Student: The target is archaeal tRNA-guanine(15) transglycosylase.

Target sequence: MKIKSRNVLRKTDEKALINDIVEAFGDASAFINKKLEHVATDEWEFIFVEGESMLFKVEGKVFPTVKGALRLNPARRRVVVDPGAVKFLINGADVMGPGVVEADPSIKEGDLVIVVEKAHGKALAIGRALVAGNEMPGKKGKAVKSIHYVGDELWNLEQK

Starting minibinder: MKKQLTIERGGNQFLVVLGDEKEATPASGLMDFLDMLFEENKNIAISSKMQKVFPKILSKEDFKILKSLMKKHGENIIYDN

Computed backbone of the complex, before any changes:
Amino acid sequence: MKIKSRNVLRKTDEKALINDIVEAFGDASAFINKKLEHVATDEWEFIFVEGESMLFKVEGKVFPTVKGALRLNPARRRVVVDPGAVKFLINGADVMGPGVVEADPSIKEGDLVIVVEKAHGKALAIGRALVAGNEMPGKKGKAVKSIHYVGDELWNLEQK
Amino acid sequence: MKKQLTIERGGNQFLVVLGDEKEATPASGLMDFLDMLFEENKNIAISSKMQKVFPKILSKEDFKILKSLMKKHGENIIYDN
Repeated sequence: MKIKSRNVLRKTDEKALINDIVEAFGDASAFINKKLEHVATDEWEFIFVEGESMLFKVEGKVFPTVKGALRLNPARRRVVVDPGAVKFLINGADVMGPGVVEADPSIKEGDLVIVVEKAHGKALAIGRALVAGNEMPGKKGKAVKSIHYVGDELWNLEQK
Repeated sequence: MKKQLTIERGGNQFLVVLGDEKEATPASGLMDFLDMLFEENKNIAISSKMQKVFPKILSKEDFKILKSLMKKHGENIIYDN
């Protein structure tokens, strides 16, 4: 993954971003009074916060990366998985419904979600919900399509 | 085009790989997932090496179910070396 552009956000764009984060997650304190940069690569667009890849765009929507989710610790859009799945998720596996312990019931099919492990509540992956959150635990078939996970190219990009 | 199927066990979880797709599931979801996977895909390749692994990683009951699914969906499965 190669960076094609990197620019500090204009103040108007910064304000719009912060408002979007507050509306989506209720708290943008991690982004206040920080150096915010728009970074475009050949695969993804990001918002870097103090040089770290905290947000990315997926189909025109801004959403936390795994690092962003770890800092924001959002209460919404969570899909909780059994700790035994960790080693496969950090290798890019999708989540099947039988592997879901619980999920935010407000999740709709097609929503971006944060996959967290049950033991410590830490974000492991960002994915797309294939079923609604209230149907997800134990439902036969695929539940979450993996998009981005701990240890992938996106995770490693923030090393500058 | 052929897509290789592999199944790996890690503790209480299984990793199912078909081509570039990777899915993690506990044992309770594995056979239903494989039934769906075999129905929805064509040219699923299962190597002789992988076939020897199945009885080592699956319960006796699940292995019997898997063999039944492979027969049920035989037109979609290719057995290769």

All structures and outcomes here are model predictions, untested by experiment.

Give a verdict on binder edit L15->K: tighter, looser, or the same binding?

Tutor: Much looser, by prediction. L15, on the binder's second strand, rests against target F88, while the lysine mutant has no reliably placed complex. A positive charge is probably unwelcome beside that aromatic ring. The starting design remains our reference, the best so far and the one each mutant is made from.

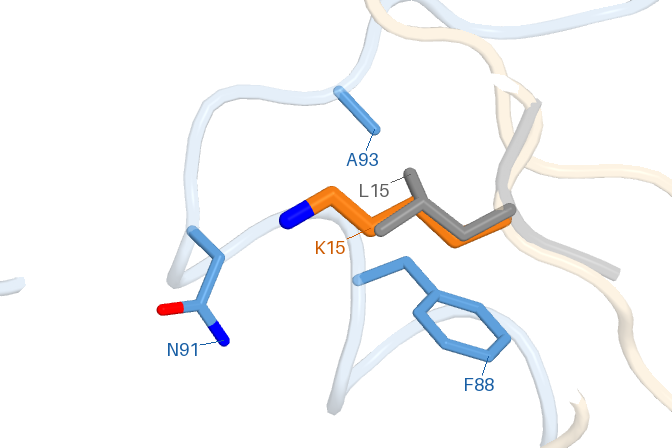
L15->K near target F88, N91 and A93, with the old side chain gray, the new one orange and target residues blue. Here and below, any dashes link polar atoms that lie close in one sampled model; a bond that most other predictions lack is treated as absent in the text.

Student: I only have budget for mutants expected to improve binding. Does A24->V qualify?

Tutor: It qualifies; predicted binding goes up. A24, on the binder's third strand, touches target F88 and forms backbone hydrogen bonds with D94 and M96. Valine keeps these and also reaches target A85 and A93, while binder E8 gains contact with F88. The branched side chain seems to fill nonpolar space that alanine leaves empty. This becomes the reference.

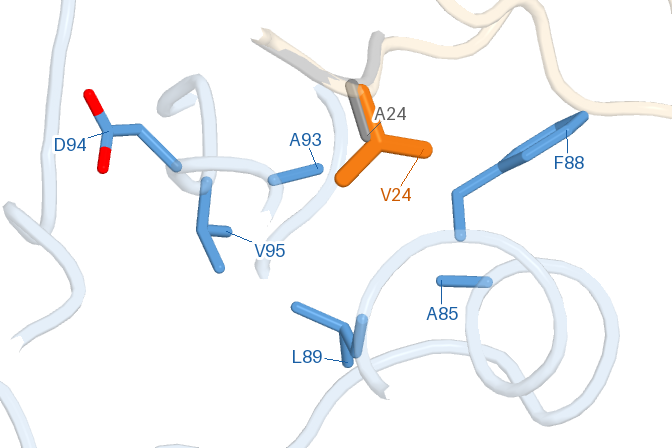
A24->V among target A85, F88, L89, A93, D94 and V95.

Student: Does binding survive Q13->L intact?

Tutor: No, it is predicted to weaken sharply. Q13, on the second strand, lies against target G84, A85 and F88. With leucine, no trustworthy bound arrangement emerges. The two are similar in size, so glutamine's shape or polar tip may matter.

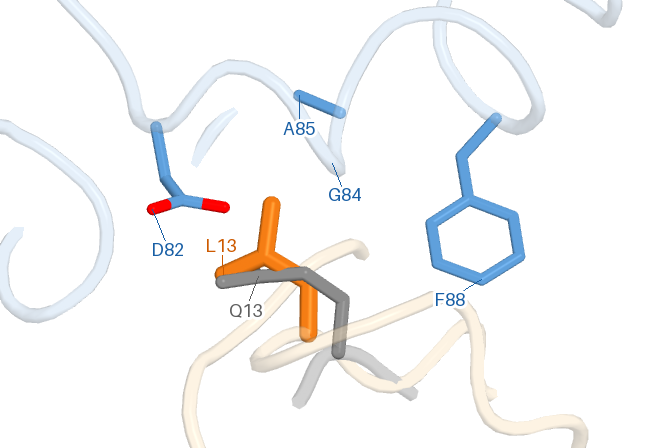
Q13->L beside target D82, G84, A85 and F88.

Student: Categorise K22->E: affinity-enhancing, affinity-reducing, or affinity-neutral.

Tutor: Strongly affinity-reducing, as modelled. Binder K22 hydrogen-bonds to the backbone of target N91, touches A93 and pairs backbones with D94. The mutant cannot be placed with confidence. Glutamate's side chain cannot donate a hydrogen bond to a backbone carbonyl, which may be the trouble.

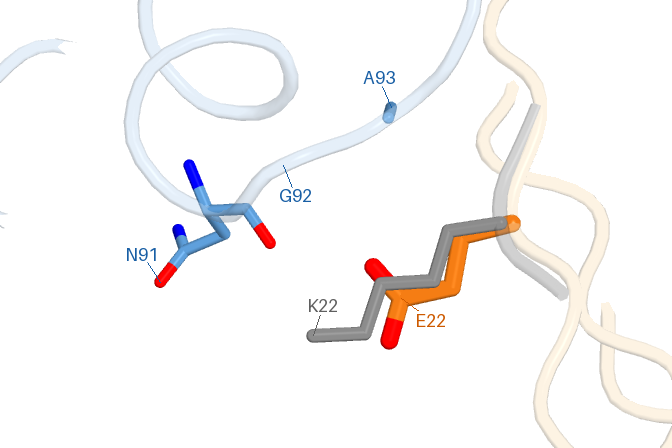
K22->E beside target N91, G92 and A93.

Student: What is the verdict on Q13->E: tighter, looser, or the same?

Tutor: Much looser in the prediction. Glutamate still meets target G84, A85 and F88, but brings a negative charge close to target D82, and binder N12 loses its hydrogen bond to that aspartate. Repulsion is the likely cause.

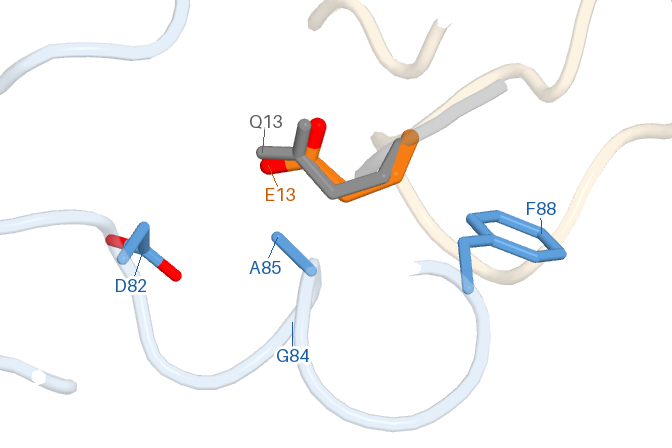
Q13->E with target D82, G84, A85 and F88.

Student: Does E23->M earn a place in my budget?

Tutor: It does; computed binding goes up. Binder E23 forms a salt bridge with target K142 but also sits against the negatively charged D94. Methionine keeps contact with target M96 and K142 without that charge conflict. Binder E21 also moves away from D94 and loses its salt bridge to target K145. Relieving repulsion apparently outweighs the lost bridges. The reference now carries V24 and M23.

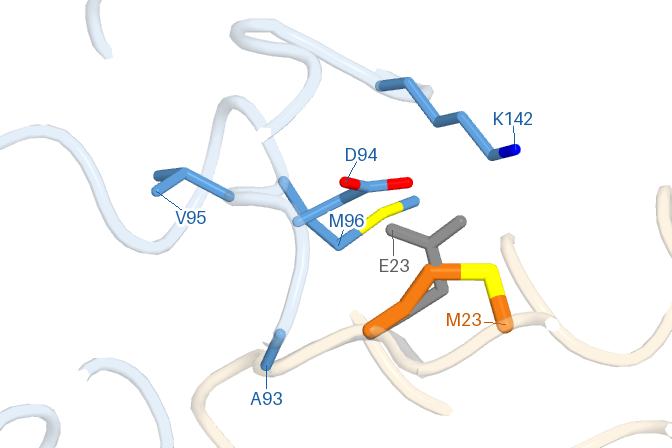
E23->M near target D94, V95, M96 and K142.

Student: Does binding come through V53->I intact?

Tutor: Yes, it is predicted to stay about the same. Position 53 lies in the binder's second helix, where neither side chain makes lasting contact with the target. The reference is unchanged.

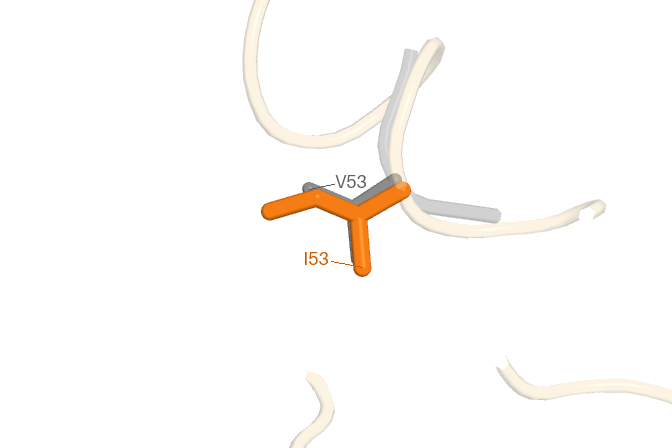
V53->I, with no target residue close enough to draw.

Student: Is E21->L affinity-enhancing, reducing, or neutral?

Tutor: Affinity-reducing, by prediction. In the reference, E21 on the third strand now forms a salt bridge with target K142, whereas leucine finds no steady partner. Binder M23 gains contact with target D94 and V95, and binder M36 with K142, but this seems too little to replace the charge pair.

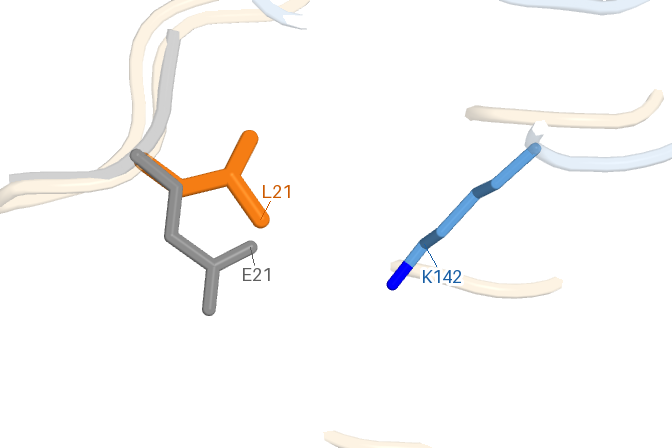
E21->L beside target K142.

Student: Give a verdict on G10->N/M36->E/V53->I: tighter, looser, or the same?

Tutor: Tighter, as modelled. G10, on the first strand, only grazes target G84 and F88. Asparagine hydrogen-bonds to the G84 backbone and settles against K87 and F88. Binder K22 gains another hydrogen bond to target N91, while binder N12 loses its bond to D82. Positions 36 and 53 have no stable target contact before or after. N10 is the plausible contributor, though this mutant does not isolate it. All three edits enter the reference.

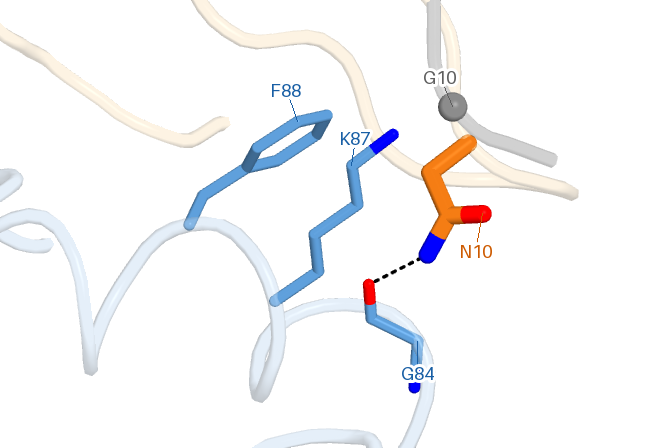
G10->N near target G84, K87 and F88.

Student: On my budget for improvements, does E8->Q/L15->I/D32->N qualify?

Tutor: It doesn't; expected binding falls steeply. Binder E8 forms a salt bridge with target K87 and leans on F88, whereas glutamine loses the bridge and only brushes the ring. I15 retains contact with target F88, and N32 with K140, but K22's extra bond to N91 goes. The missing salt bridge is a reasonable suspect, without proof.

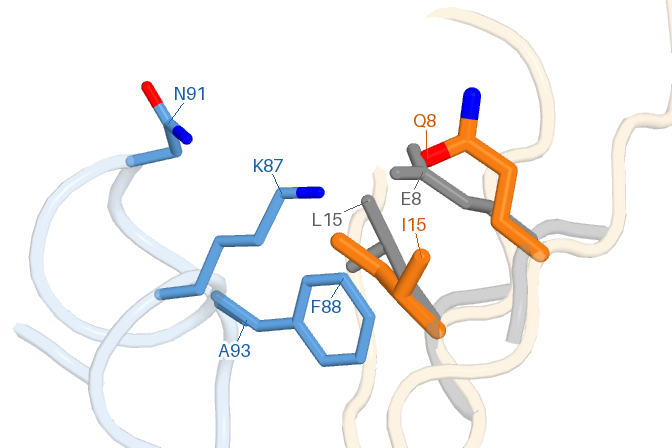
L15->I/E8->Q near target K87, F88, N91 and A93.

Student: Does binding survive K22->I/V24->G/D32->E intact?

Tutor: No, the prediction is far weaker, with no dependable complex to inspect. Isoleucine cannot make K22's side-chain bonds to target N91. Glycine removes the side chain that meets A85, F88 and A93, and may loosen the strand. The effect of lengthening binder D32, which touches target K140, cannot be separated from these.

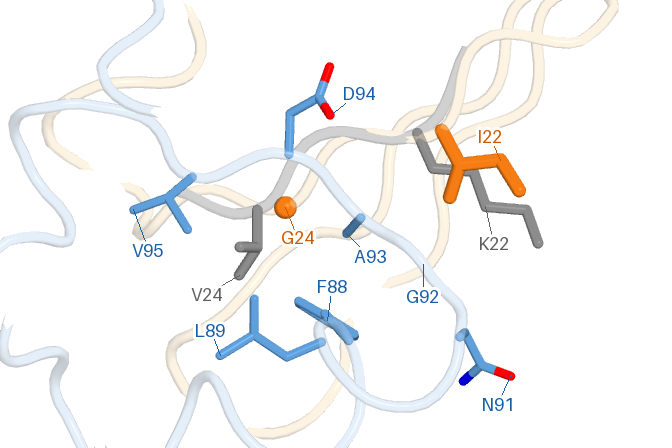
V24->G/K22->I among target F88, N91, A93 and D94.

Student: Categorise the effect of E8->L/Q13->A/E21->D on affinity.

Tutor: Strongly reducing, in the model. L8 still touches target F88 but cannot pair with K87. A13 loses target A85, and the shorter D21 no longer holds K142. Binder V24 gains contact with target L89, while K22 loses its extra N91 bond. Removing both salt bridges probably hurts, though the blame cannot be divided.

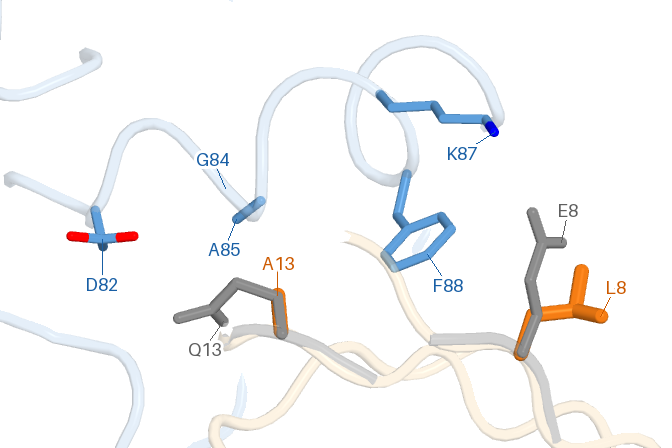
Q13->A/E8->L near target G84, A85, K87 and F88.

Student: Tighter, looser, or the same for F14->L/L15->I/E21->N?

Tutor: Predicted to be much looser. Position 14 hardly reaches target F88 either way, and I15 keeps F88 while adding A93. N21 loses the salt bridge to target K142, and K22's extra N91 bond disappears. The lost bridge echoes E21->L, but the contacts do not clearly explain why this drop is larger.

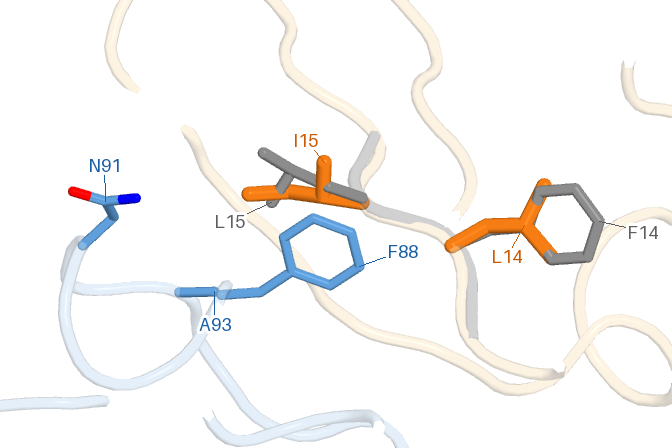
L15->I/F14->L beside target F88, N91 and A93.

Student: Would L15->Q qualify for my budget?

Tutor: It wouldn't; predicted binding is about flat. Like leucine, glutamine lies against target F88. It also hydrogen-bonds to N91, while binder K22 gives up its extra bond there, possibly an even trade. Position 15 can therefore accept a neutral polar residue, although the reference keeps leucine.

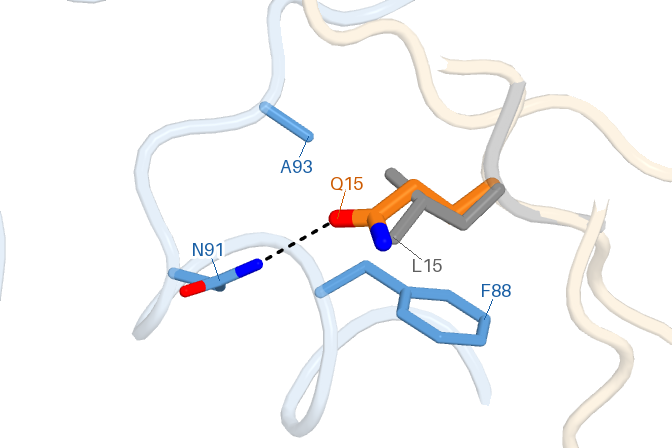
L15->Q beside target F88, N91 and A93.

Student: Is binding intact after E8->R/F14->R/L15->M?

Tutor: No, modelled binding weakens greatly. R8 and M15 both keep contact with target F88, and position 14 still only skims it. The salt bridge to target K87 is gone, as is K22's extra N91 bond. Reversing the charge at position 8 may be responsible, but arginine at 14 could also disturb the binder's own fold.

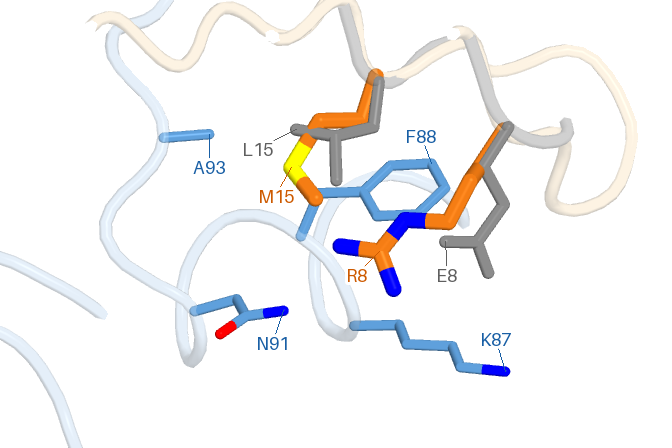
L15->M/E8->R near target K87, F88, N91 and A93.

Student: Which category fits N10->M: enhancing, reducing, or neutral?

Tutor: Strongly affinity-reducing, by prediction. Methionine still meets target K87 and F88 but loses the hydrogen bond to the G84 backbone. Binder E8's bridge to K87 and K22's extra N91 bond also vanish. This suggests that asparagine's amide anchors the first strand and helps position its neighbours.

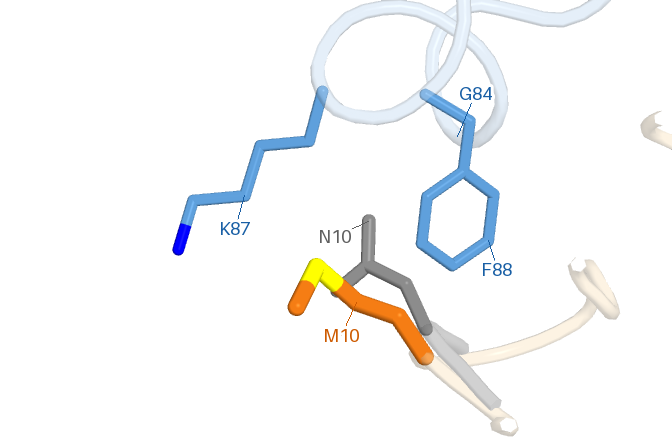
N10->M near target G84, K87 and F88.

Student: Your verdict on E8->G/N10->D/L15->F?

Tutor: Much looser, as computed. G8 loses hold of target K87 and F88. D10 takes over the K87 salt bridge but lacks the G84 hydrogen bond, and K22's extra N91 bond goes. F15 adds contact with target A93, M23 with D94, and N12 bonds to D82 again. These gains apparently cannot replace what E8 and N10 provide, though phenylalanine's bulk may have its own cost.

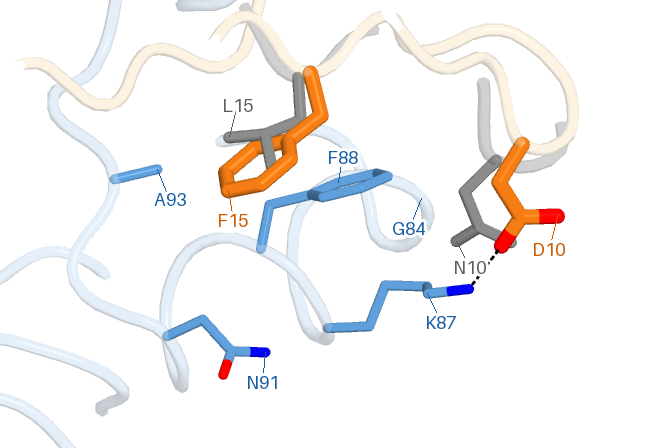
N10->D/L15->F among target G84, K87, F88, N91 and A93.

Student: Does Q13->Y qualify as an improvement worth my budget?

Tutor: It doesn't; predicted binding drops sharply. Tyrosine keeps target G84 and A85, and both touches and hydrogen-bonds to D82, but gives up glutamine's contact with F88. The large ring probably fits this spot poorly despite the new bond.

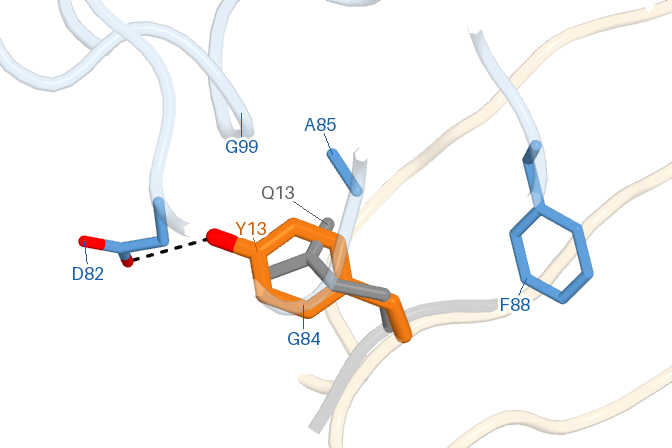
Q13->Y near target D82, G84, A85, F88 and G99.

Student: Which design is best overall?

Tutor: The reference carrying G10->N/E23->M/A24->V/M36->E/V53->I. It is predicted to be far better than the start, with a confidently modelled interface.

Final sequence: MKKQLTIERNGNQFLVVLGDEKMVTPASGLMDFLDELFEENKNIAISSKMQKIFPKILSKEDFKILKSLMKKHGENIIYDN

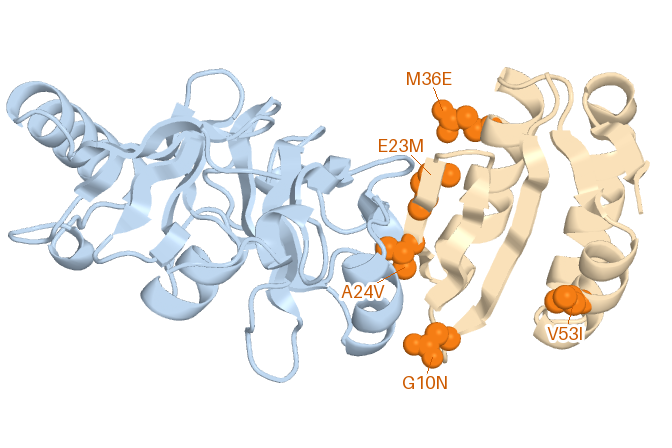
The whole final complex, with the target pale blue, the binder pale orange and side chains that differ from the start as orange spheres.

Student: What does this target want from a binder?

Tutor: The predictions favor a strand that pairs its backbone with target D94 and M96 through binder positions 22 and 24. Along it, they favor glutamate at 21 to reach target K142, lysine at 22 to donate hydrogen bonds to N91, uncharged methionine at 23 against M96, and a compact hydrophobic valine at 24 between A85, F88 and A93. Binder T25 and F33 also touch target M96, P26 meets P98 and G99, and D32 meets K140, though no mutant isolates their roles.

Target F88 is the other focus, surrounded by binder positions 8, 10, 13, 15 and 24. The favored set has glutamate at 8 pairing with target K87, although that evidence comes only from combined edits, and asparagine at 10 bonding to the G84 backbone. Glutamine at 13 beats leucine, glutamate and tyrosine, while 15 takes leucine or glutamine.

The predictions argue against acidic side chains at 13, 22 and 23, lysine at 15, and giving up the polar contacts at 10 and 21 for hydrophobic bulk.